# Reading a Designed Antibody Interface: P-II Family Nitrogen Regulator

The target is the P-II family nitrogen regulator from *Kiloniella laminariae*; the binder is an antibody Fv. Residues are numbered sequentially along each chain.

Target sequence: MSDKKQPKLVVIITESVIETTLLTDLEVLGVKGFTISDVRGRGHRGTRAGEWGIDGNIRIEIVCGESLSDQILAFLEQKYYDNYAMITYCSDVSVIRPEKFLG

Starting design: VH: QVQLVQSGAEVKKPGASVKVSCKASGYTFTDYIMNWVRQAPGQGLEWIGWIMPEFGTTKYNEKFKGRVTMTRDTSISTAYMELSRLRSDDTAVYYCATQGYRPRRKSSYWGQGTLVTVSS VL: DIQMTQSPSSLSASVGDRVTITCKASQNVMPFLAWFQQKPGKAPKALIYSVSKLYSGVPSRFSGSGSGTDFTLTISSLQPEDFATYYCQQSASLPSTFGQGTKLEIK

A model of the two together, with the target as the first chain:
Amino acid sequence: MSDKKQPKLVVIITESVIETTLLTDLEVLGVKGFTISDVRGRGHRGTRAGEWGIDGNIRIEIVCGESLSDQILAFLEQKYYDNYAMITYCSDVSVIRPEKFLG
Amino acid sequence: QVQLVQSGAEVKKPGASVKVSCKASGYTFTDYIMNWVRQAPGQGLEWIGWIMPEFGTTKYNEKFKGRVTMTRDTSISTAYMELSRLRSDDTAVYYCATQGYRPRRKSSYWGQGTLVTVSS
Amino acid sequence: DIQMTQSPSSLSASVGDRVTITCKASQNVMPFLAWFQQKPGKAPKALIYSVSKLYSGVPSRFSGSGSGTDFTLTISSLQPEDFATYYCQQSASLPSTFGQGTKLEIK
């Protein structure tokens, strides 16, 4: 129901080393398409060797419905957030042909 | 204090099904993924799958796909694992296990185990 | 499936000894490597996640190290309660898999 009303953009910025496993987990949740880019950045936390920027970082973008976005955020919090360097946020977006992304 | 309390031992015949329960207390059940793991007598550990209790989302080890179903009842903080078409090599102790991050440190909790014996 | 091979299969050591157990994965599992302790008749107890991070309540004499495919659990000063079987586990690739175990006997 809610997925048909408002497309969401979920952005995940995290360590490159977890990419393959993370993408497999996202597929299990029902993520069908995404965009990945290599990124650089600096976190607010003080530097810890190997946490940000040493082995590389990725940005994953997912356009999906609200229900799937809620599941992704909860899943990341439960499995990844305390174990790995990760920033996740969600925003409302307008997309062409929104039904393609809402399942 | 966190506890995972599992249902009691079961004896089953080949071809039957078993449903093991795991009642959680002392933490917010829906905040943590629940894993199921088994151990055949004298053997190592084997991962069966996990369930995300908030949404009911599951992932199973392919070895068990088609025979395993994981469910939960959030109103009683209980997870379930059902294994069908039992074989003698399904004889094992079955464990539920979860990892918690509250209060602000990573902790791991395991049920006491449920022995399932499959024999003619 | 990723195979996890532990060495040695068993060992005996005295209280106070430094003990090292190794785990080799058939492919890169970094950083998704965990260690567990299991005593006879009991559920496993998680010791280490993400190669080297201790779970809450695990004594500091336990440490983990390694990278890629090769990982080590170290007990710096063996205590009588450390008599157990130890397992490594990878969670990098589905299905998650465990090593065959290392039985540690206290002399």

Every structure and binding effect described here is computed by structure-based prediction, not measured in a laboratory.

## 1. Heavy-chain M52F, F55Y and K106R

This variant edits the starting design, the first running best. In CDR-H2, heavy-chain Met52 lies against target Ala74 and Phe75, and heavy-chain Phe55 covers target Asp70, Gln71 and Ala74. In CDR-H3, heavy-chain Lys106 rests on target Asn83. The edits bring in a larger aromatic ring, a ring with a hydroxyl, and a bulkier positive side chain.

The variant ranks lower, so the starting design stays. The new side chains are not placed reliably enough to read their contacts, and the cause cannot be assigned to any one edit.

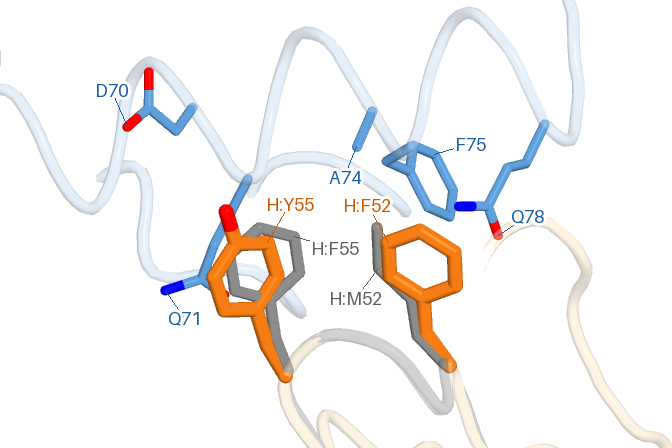
Heavy-chain M52F and F55Y, laid onto the earlier design's pose near target Asp70, Gln71, Ala74, Phe75 and Gln78, with old side chains gray, new ones orange and target residues blue. Dashes in these pictures mark polar contacts in a single prediction; the text follows the consensus of the predictions, so the two can differ.

## 2. Heavy-chain F55Y and K106R

Here heavy-chain Met52 is left alone, and the other edits are made together on the starting design. Phe55 again begins against target Asp70, Gln71 and Ala74, and Lys106 against target Asn83. Both edits keep the general character of the side chain: aromatic at 55, positive at 106.

Once more the variant scores below the running best, which is unchanged. M52F is therefore not needed for a drop, but F55Y and K106R remain unseparated. Neither new side chain has a dependable predicted position, so the contacts offer no explanation.

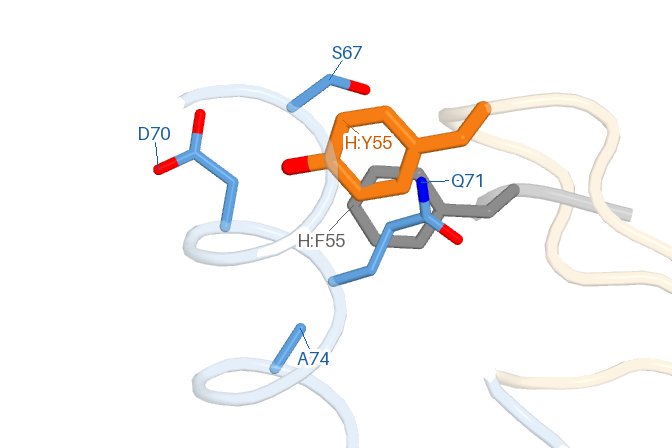
Heavy-chain F55Y beside target Ser67, Asp70, Gln71 and Ala74.

## 3. Light-chain S50Q

Light-chain Ser50 sits in CDR-L2, where it hydrogen-bonds to target Tyr84. The edit replaces this small polar side chain with a longer polar one, still on the starting design.

The variant is predicted to impair binding, and Ser50 is kept. As the only edit, S50Q carries the result by itself. The model gives no trustworthy position for Gln50; one possible reason is that the longer side chain fits less easily where a small one sat.

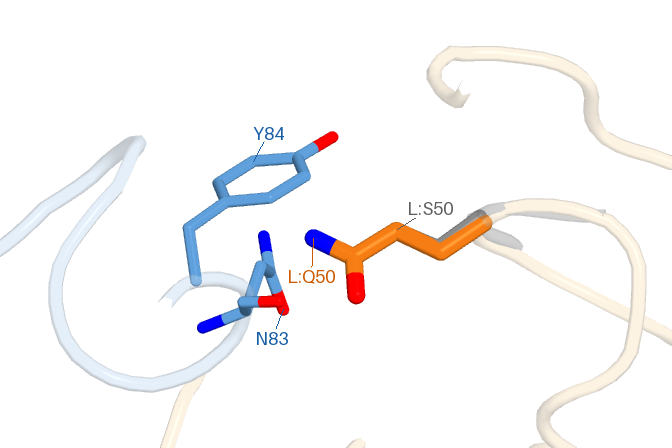
Light-chain S50Q, laid onto the earlier design's pose near target Asn83 and Tyr84.

## 4. Heavy-chain F55Y and light-chain L94Y

F55Y returns, now paired with an edit in CDR-L3 and with heavy-chain Lys106 intact. Heavy-chain Phe55 covers target Asp70, Gln71 and Ala74, while light-chain Leu94 only brushes against target Thr24 and Val28.

This variant ranks far higher and becomes the running best, carrying both tyrosines forward. Heavy-chain Tyr55 now rests on target Gln71 alone. Light-chain Tyr94 lies against target Thr24 and Asp25 and hydrogen-bonds to Asp25. A likely contributor is that tyrosine offers both a ring and a polar hydroxyl where leucine offers only a greasy side chain, though the pair is not tested apart.

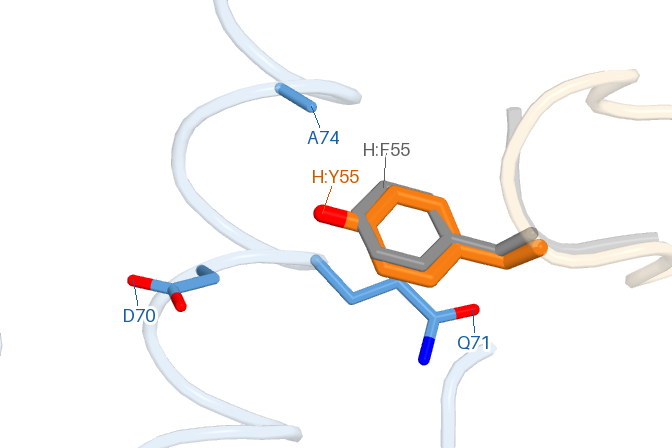
Heavy-chain F55Y beside target Asp70, Gln71 and Ala74.

## 5. Heavy-chain Y55N

Now the new heavy-chain Tyr55, resting on target Gln71, is exchanged for asparagine. The side chain stays polar but loses its ring and much of its size.

Predicted binding is greatly reduced, and Tyr55 stays. Asn55 scarcely meets Gln71, and neighboring heavy-chain Thr57 loses its hydrogen bond to that same target residue. Because this is a lone edit, it isolates the preference for tyrosine over asparagine; the smaller side chain probably cannot cover the surface that the ring did.

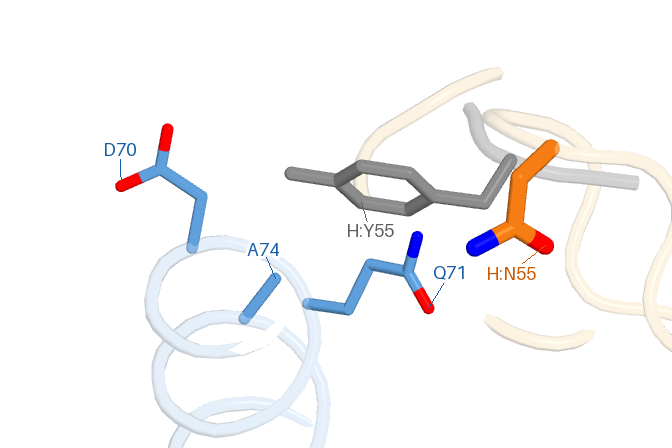
Heavy-chain Y55N beside target Asp70, Gln71 and Ala74.

## 6. Heavy-chain D31E with light-chain S50E and Y94R

Three loops change at once. Heavy-chain Asp31, in CDR-H1, grazes target Gln78; light-chain Ser50 grazes target Asn83 and Tyr84. Light-chain Tyr94 has the firmer role, lying against target Thr24 and Asp25 with a hydrogen bond to Asp25. The edits lengthen one acid, introduce another, and replace an aromatic ring with a positive charge.

The variant ranks far lower, and none of its edits is kept. No new side chain is placed with confidence. Loss of the Tyr94 ring may contribute, but the edits are not separated.

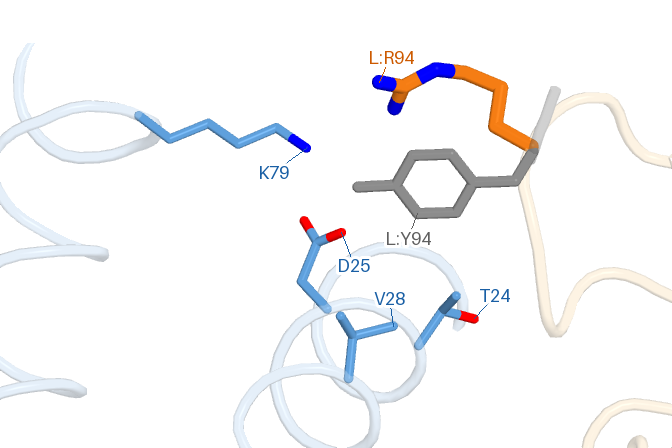
Light-chain Y94R beside target Thr24, Asp25, Val28 and Lys79.

## 7. Heavy-chain D31S and M52F with light-chain S96Y

Heavy-chain Asp31 grazes target Gln78, and heavy-chain Met52 lies against target Gln71, Ala74 and Phe75. Light-chain Ser96, in CDR-L3, has no lasting contact with the target. M52F was seen earlier in different company.

This variant scores above the running best and replaces it, so all three edits carry forward. Heavy-chain Ser31 forms a backbone hydrogen bond to Gln78, Phe52 keeps the same neighbors as Met52, and light-chain Tyr96 hydrogen-bonds to target Lys79. Elsewhere some contacts appear and others vanish. The longer, polar tyrosine at 96 plausibly helps by reaching Lys79, but credit belongs to the set.

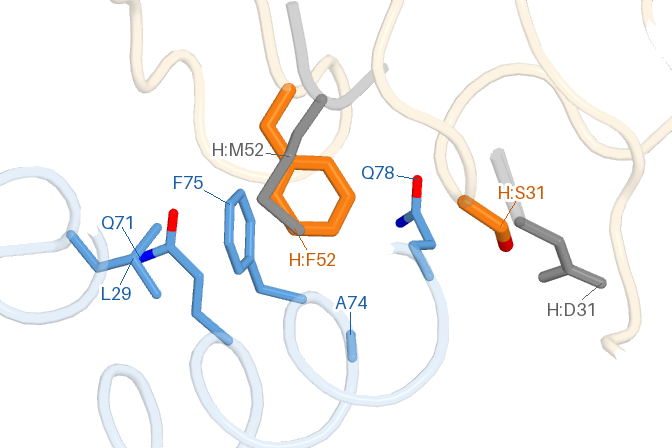
Heavy-chain M52F and D31S beside target Leu29, Gln71, Ala74, Phe75 and Gln78.

## 8. Light-chain F32L and S50Q

Light-chain Phe32, in CDR-L1, nestles among target Ile18, Thr21, Lys79 and Tyr80. Light-chain Ser50 now hydrogen-bonds to target Asn83. The edits remove an aromatic ring at 32 and lengthen the polar side chain at 50.

Predicted binding is greatly reduced, so both original residues remain. Leu32 touches only target Thr21 and Tyr84. Gln50 still engages Asn83, hydrogen-bonding to its backbone and resting against it. Several heavy-chain contacts also disappear. Leucine's smaller, non-aromatic side chain may fill this site less well, although S50Q could share the blame.

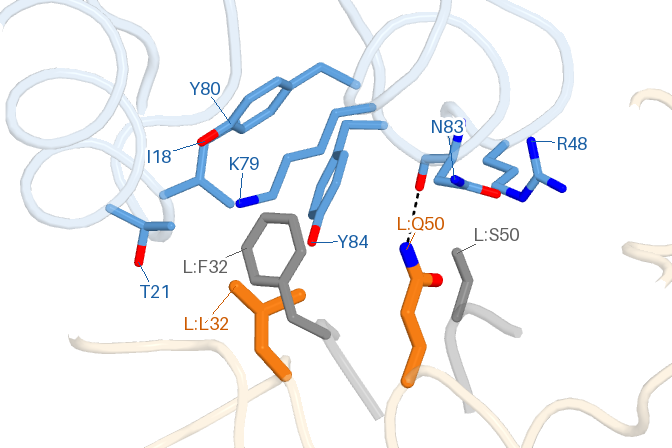
Light-chain F32L and S50Q beside target Ile18, Thr21, Arg48, Lys79, Tyr80, Asn83 and Tyr84.

## 9. Heavy-chain Y55G and light-chain Y94K

Both tyrosines that entered together are now replaced together. Heavy-chain Tyr55 rests on target Gln71; light-chain Tyr94 lies against target Thr24 and hydrogen-bonds to Asp25. Glycine removes the side chain altogether, while lysine substitutes a flexible positive chain for a ring.

The variant ranks far lower, and the tyrosines stay. Neither replacement has a reliable predicted position. Losing both aromatic side chains is a reasonable suspect, but how much each matters is not resolved here.

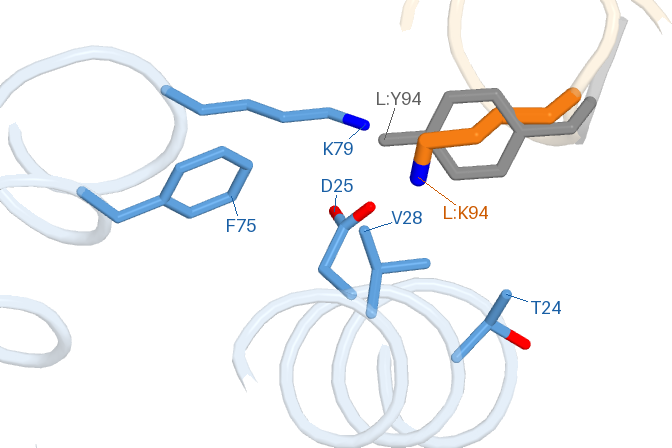
Light-chain Y94K, laid onto the earlier design's pose near target Thr24, Asp25, Val28, Phe75 and Lys79.

## 10. Heavy-chain Y55K with light-chain F32L and Y94F

Heavy-chain Tyr55 again starts on target Gln71, and light-chain Phe32 among target Ile18, Thr21, Lys79 and Tyr80. Light-chain Tyr94 rests on target Thr24 and hydrogen-bonds to Asp25. Y94F is the subtlest edit: it keeps the ring and removes only the hydroxyl.

This variant scores far below the running best, which is retained. Its new side chains are too uncertainly placed to interpret. Phe94 cannot make the side-chain hydrogen bond that Tyr94 made, which may matter, but the other edits obscure its share.

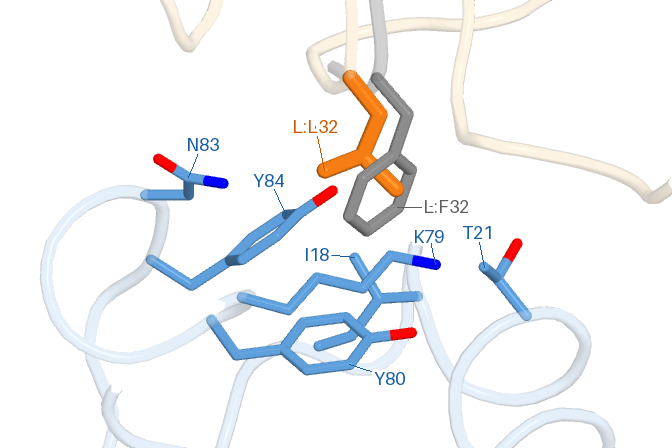
Light-chain F32L beside target Ile18, Thr21, Lys79, Tyr80, Asn83 and Tyr84.

## 11. Light-chain P31K

Light-chain Pro31, in CDR-L1, lies against target Tyr84. The edit exchanges a compact, rigid residue for a long, flexible, positively charged one.

The variant is predicted to improve binding and becomes the running best, with Lys31 carried forward. Lys31 rests on target Asn83 and Tyr84 and adds a backbone hydrogen bond to Tyr84. Nearby, light-chain Met30 settles against target Val17 and Ile18, and light-chain Phe32 gains Tyr84, while heavy-chain Tyr32 leaves Gln78. This lone edit earns the credit, probably because the longer side chain covers more of the target.

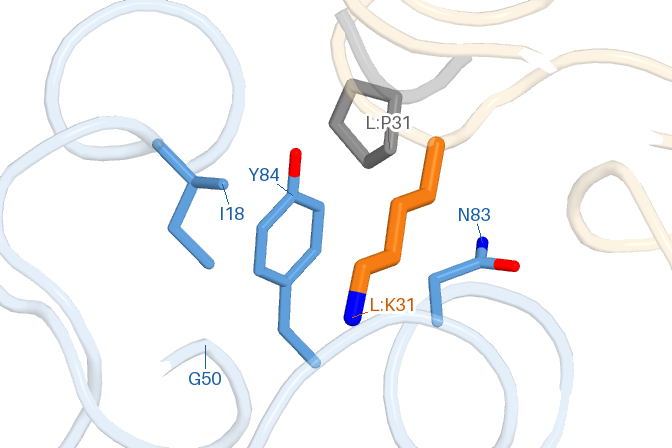
Light-chain P31K beside target Ile18, Gly50, Asn83 and Tyr84.

## 12. Heavy-chain Q99R, Y101K and K106R

All these edits fall in CDR-H3. Heavy-chain Gln99 and Tyr101 have no lasting target contact, whereas heavy-chain Lys106 forms a salt bridge with target Asp82. The variant adds positive charge at 99 and 101 and keeps it at 106.

Predicted binding is essentially unchanged, and the running best stands. Yet new contacts do form: Arg99 bridges to Asp82 and hydrogen-bonds to the backbone of Gln78, Lys101 bridges to target Glu77, and Arg106 keeps the Asp82 bridge. Perhaps the cost of stripping water from charged groups offsets the added attraction.

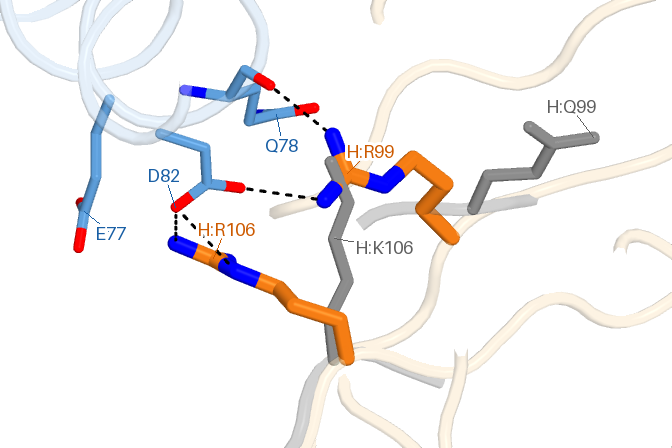
Heavy-chain K106R and Q99R beside target Glu77, Gln78 and Asp82.

## 13. Light-chain M30L

Light-chain Met30, in CDR-L1, lies against target Val17 and Ile18. Leucine is also hydrophobic, but shorter and branched.

The variant scores level with the running best, so Met30 remains. Leu30 keeps Ile18 but releases Val17, and light-chain Ala92 loses its backbone hydrogen bond to target Thr21. Retained hydrophobic character may explain the tolerance; why the lost contacts cost so little is unclear.

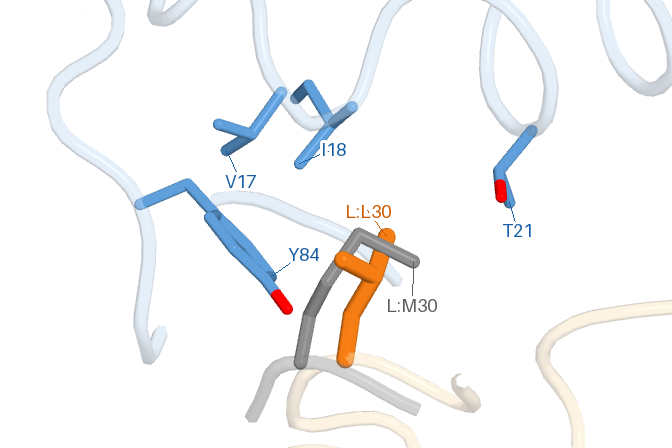
Light-chain M30L beside target Val17, Ile18, Thr21 and Tyr84.

## 14. Heavy-chain R104G

Heavy-chain Arg104 sits in CDR-H3 without lasting target contact. Glycine removes its long, charged side chain.

Predicted binding is unchanged, and Arg104 is kept. Gly104 also makes no lasting contact, consistent with a position that has little direct role at the interface.

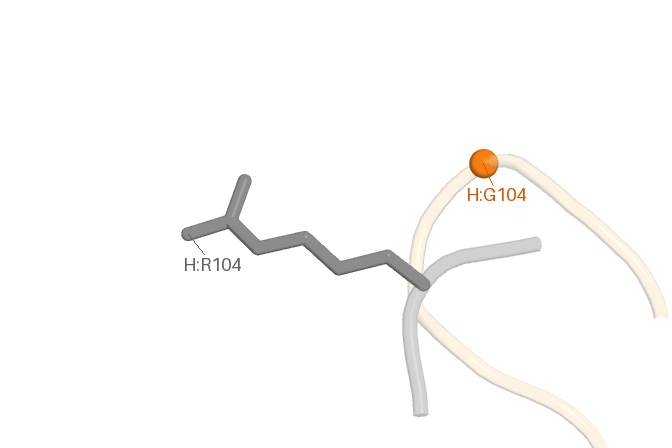
Heavy-chain R104G, with the old binder laid onto the new pose and no target residue close enough to be drawn.

## 15. Heavy-chain I33L with light-chain F32Y and Y96N

Heavy-chain Ile33, in CDR-H1, rests on target Phe75 and makes a backbone hydrogen bond to Gln78. Light-chain Phe32 sits among target Thr21, Lys79, Tyr80, Asn83 and Tyr84, and light-chain Tyr96 hydrogen-bonds to Lys79.

The variant ranks far lower, leaving the running best in place. Heavy-chain Leu33 keeps its predecessor's contacts. Light-chain Tyr32 gives up Thr21 and Asn83, Asn96 has no lasting contact, and Met30 leaves Val17. Asparagine may be too short to replace Tyr96, but the damage cannot be assigned to one edit.

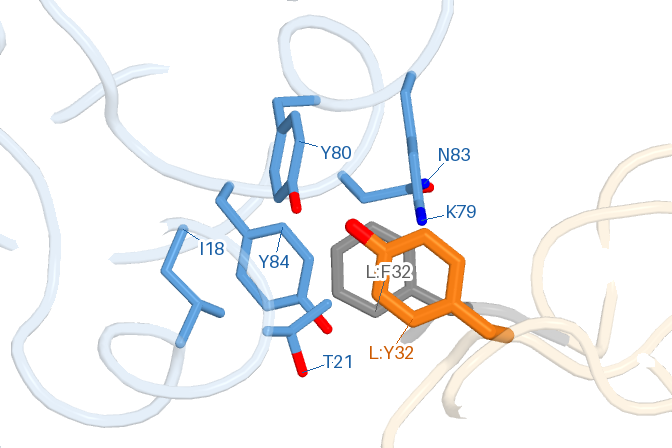
Light-chain F32Y beside target Ile18, Thr21, Lys79, Tyr80, Asn83 and Tyr84.

## The final design

The overall best is the light-chain P31K variant. It also carries heavy-chain D31S, M52F and F55Y and light-chain L94Y and S96Y, and it ranks far above the starting design.

Final design: VH: QVQLVQSGAEVKKPGASVKVSCKASGYTFTSYIMNWVRQAPGQGLEWIGWIFPEYGTTKYNEKFKGRVTMTRDTSISTAYMELSRLRSDDTAVYYCATQGYRPRRKSSYWGQGTLVTVSS VL: DIQMTQSPSSLSASVGDRVTITCKASQNVMKFLAWFQQKPGKAPKALIYSVSKLYSGVPSRFSGSGSGTDFTLTISSLQPEDFATYYCQQSASYPYTFGQGTKLEIK

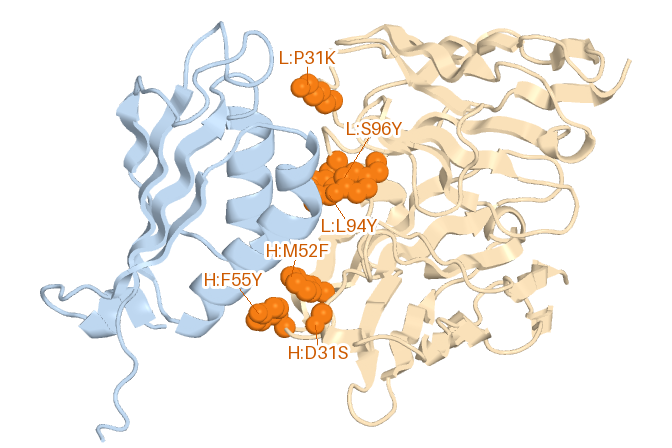
The whole final complex, with the target pale blue, the binder pale orange, and side chains that differ from the start shown as orange spheres.

## What this target wants from a binder

The predictions favor a broad aromatic and hydrophobic surface, finished with well-placed polar contacts. At heavy-chain 55, facing target Gln71, tyrosine is clearly preferred to asparagine; glycine and lysine also accompany large drops, but only in combinations. Tyrosine's advantage over phenylalanine there is not isolated.

On the light chain, keep Phe32 against the target's Thr21, Lys79 and Tyr80: leucine and tyrosine appear only in variants that fare much worse, always with other edits. Tyr94 suits Thr24 and Asp25, and Tyr96 suits Lys79, with the same caution about combined edits. At 50, small serine is favored over glutamine, while Lys31 is the clearest single gain, beside Asn83 and Tyr84.

Heavy-chain Ser31 and Phe52 belong to a successful set, but their separate value is unknown; M52F also appears in a variant that ranks lower. Keep heavy-chain Ile33 beside Phe75, since leucine there is tested only within a failing set.

Avoid trading contact-making aromatic residues for small or flexible ones, and do not assume that more charge helps: extra salt bridges from CDR-H3 bring no predicted gain. Light-chain 30 tolerates leucine, and heavy-chain 104 tolerates glycine, so the predictions give little reason to focus on either.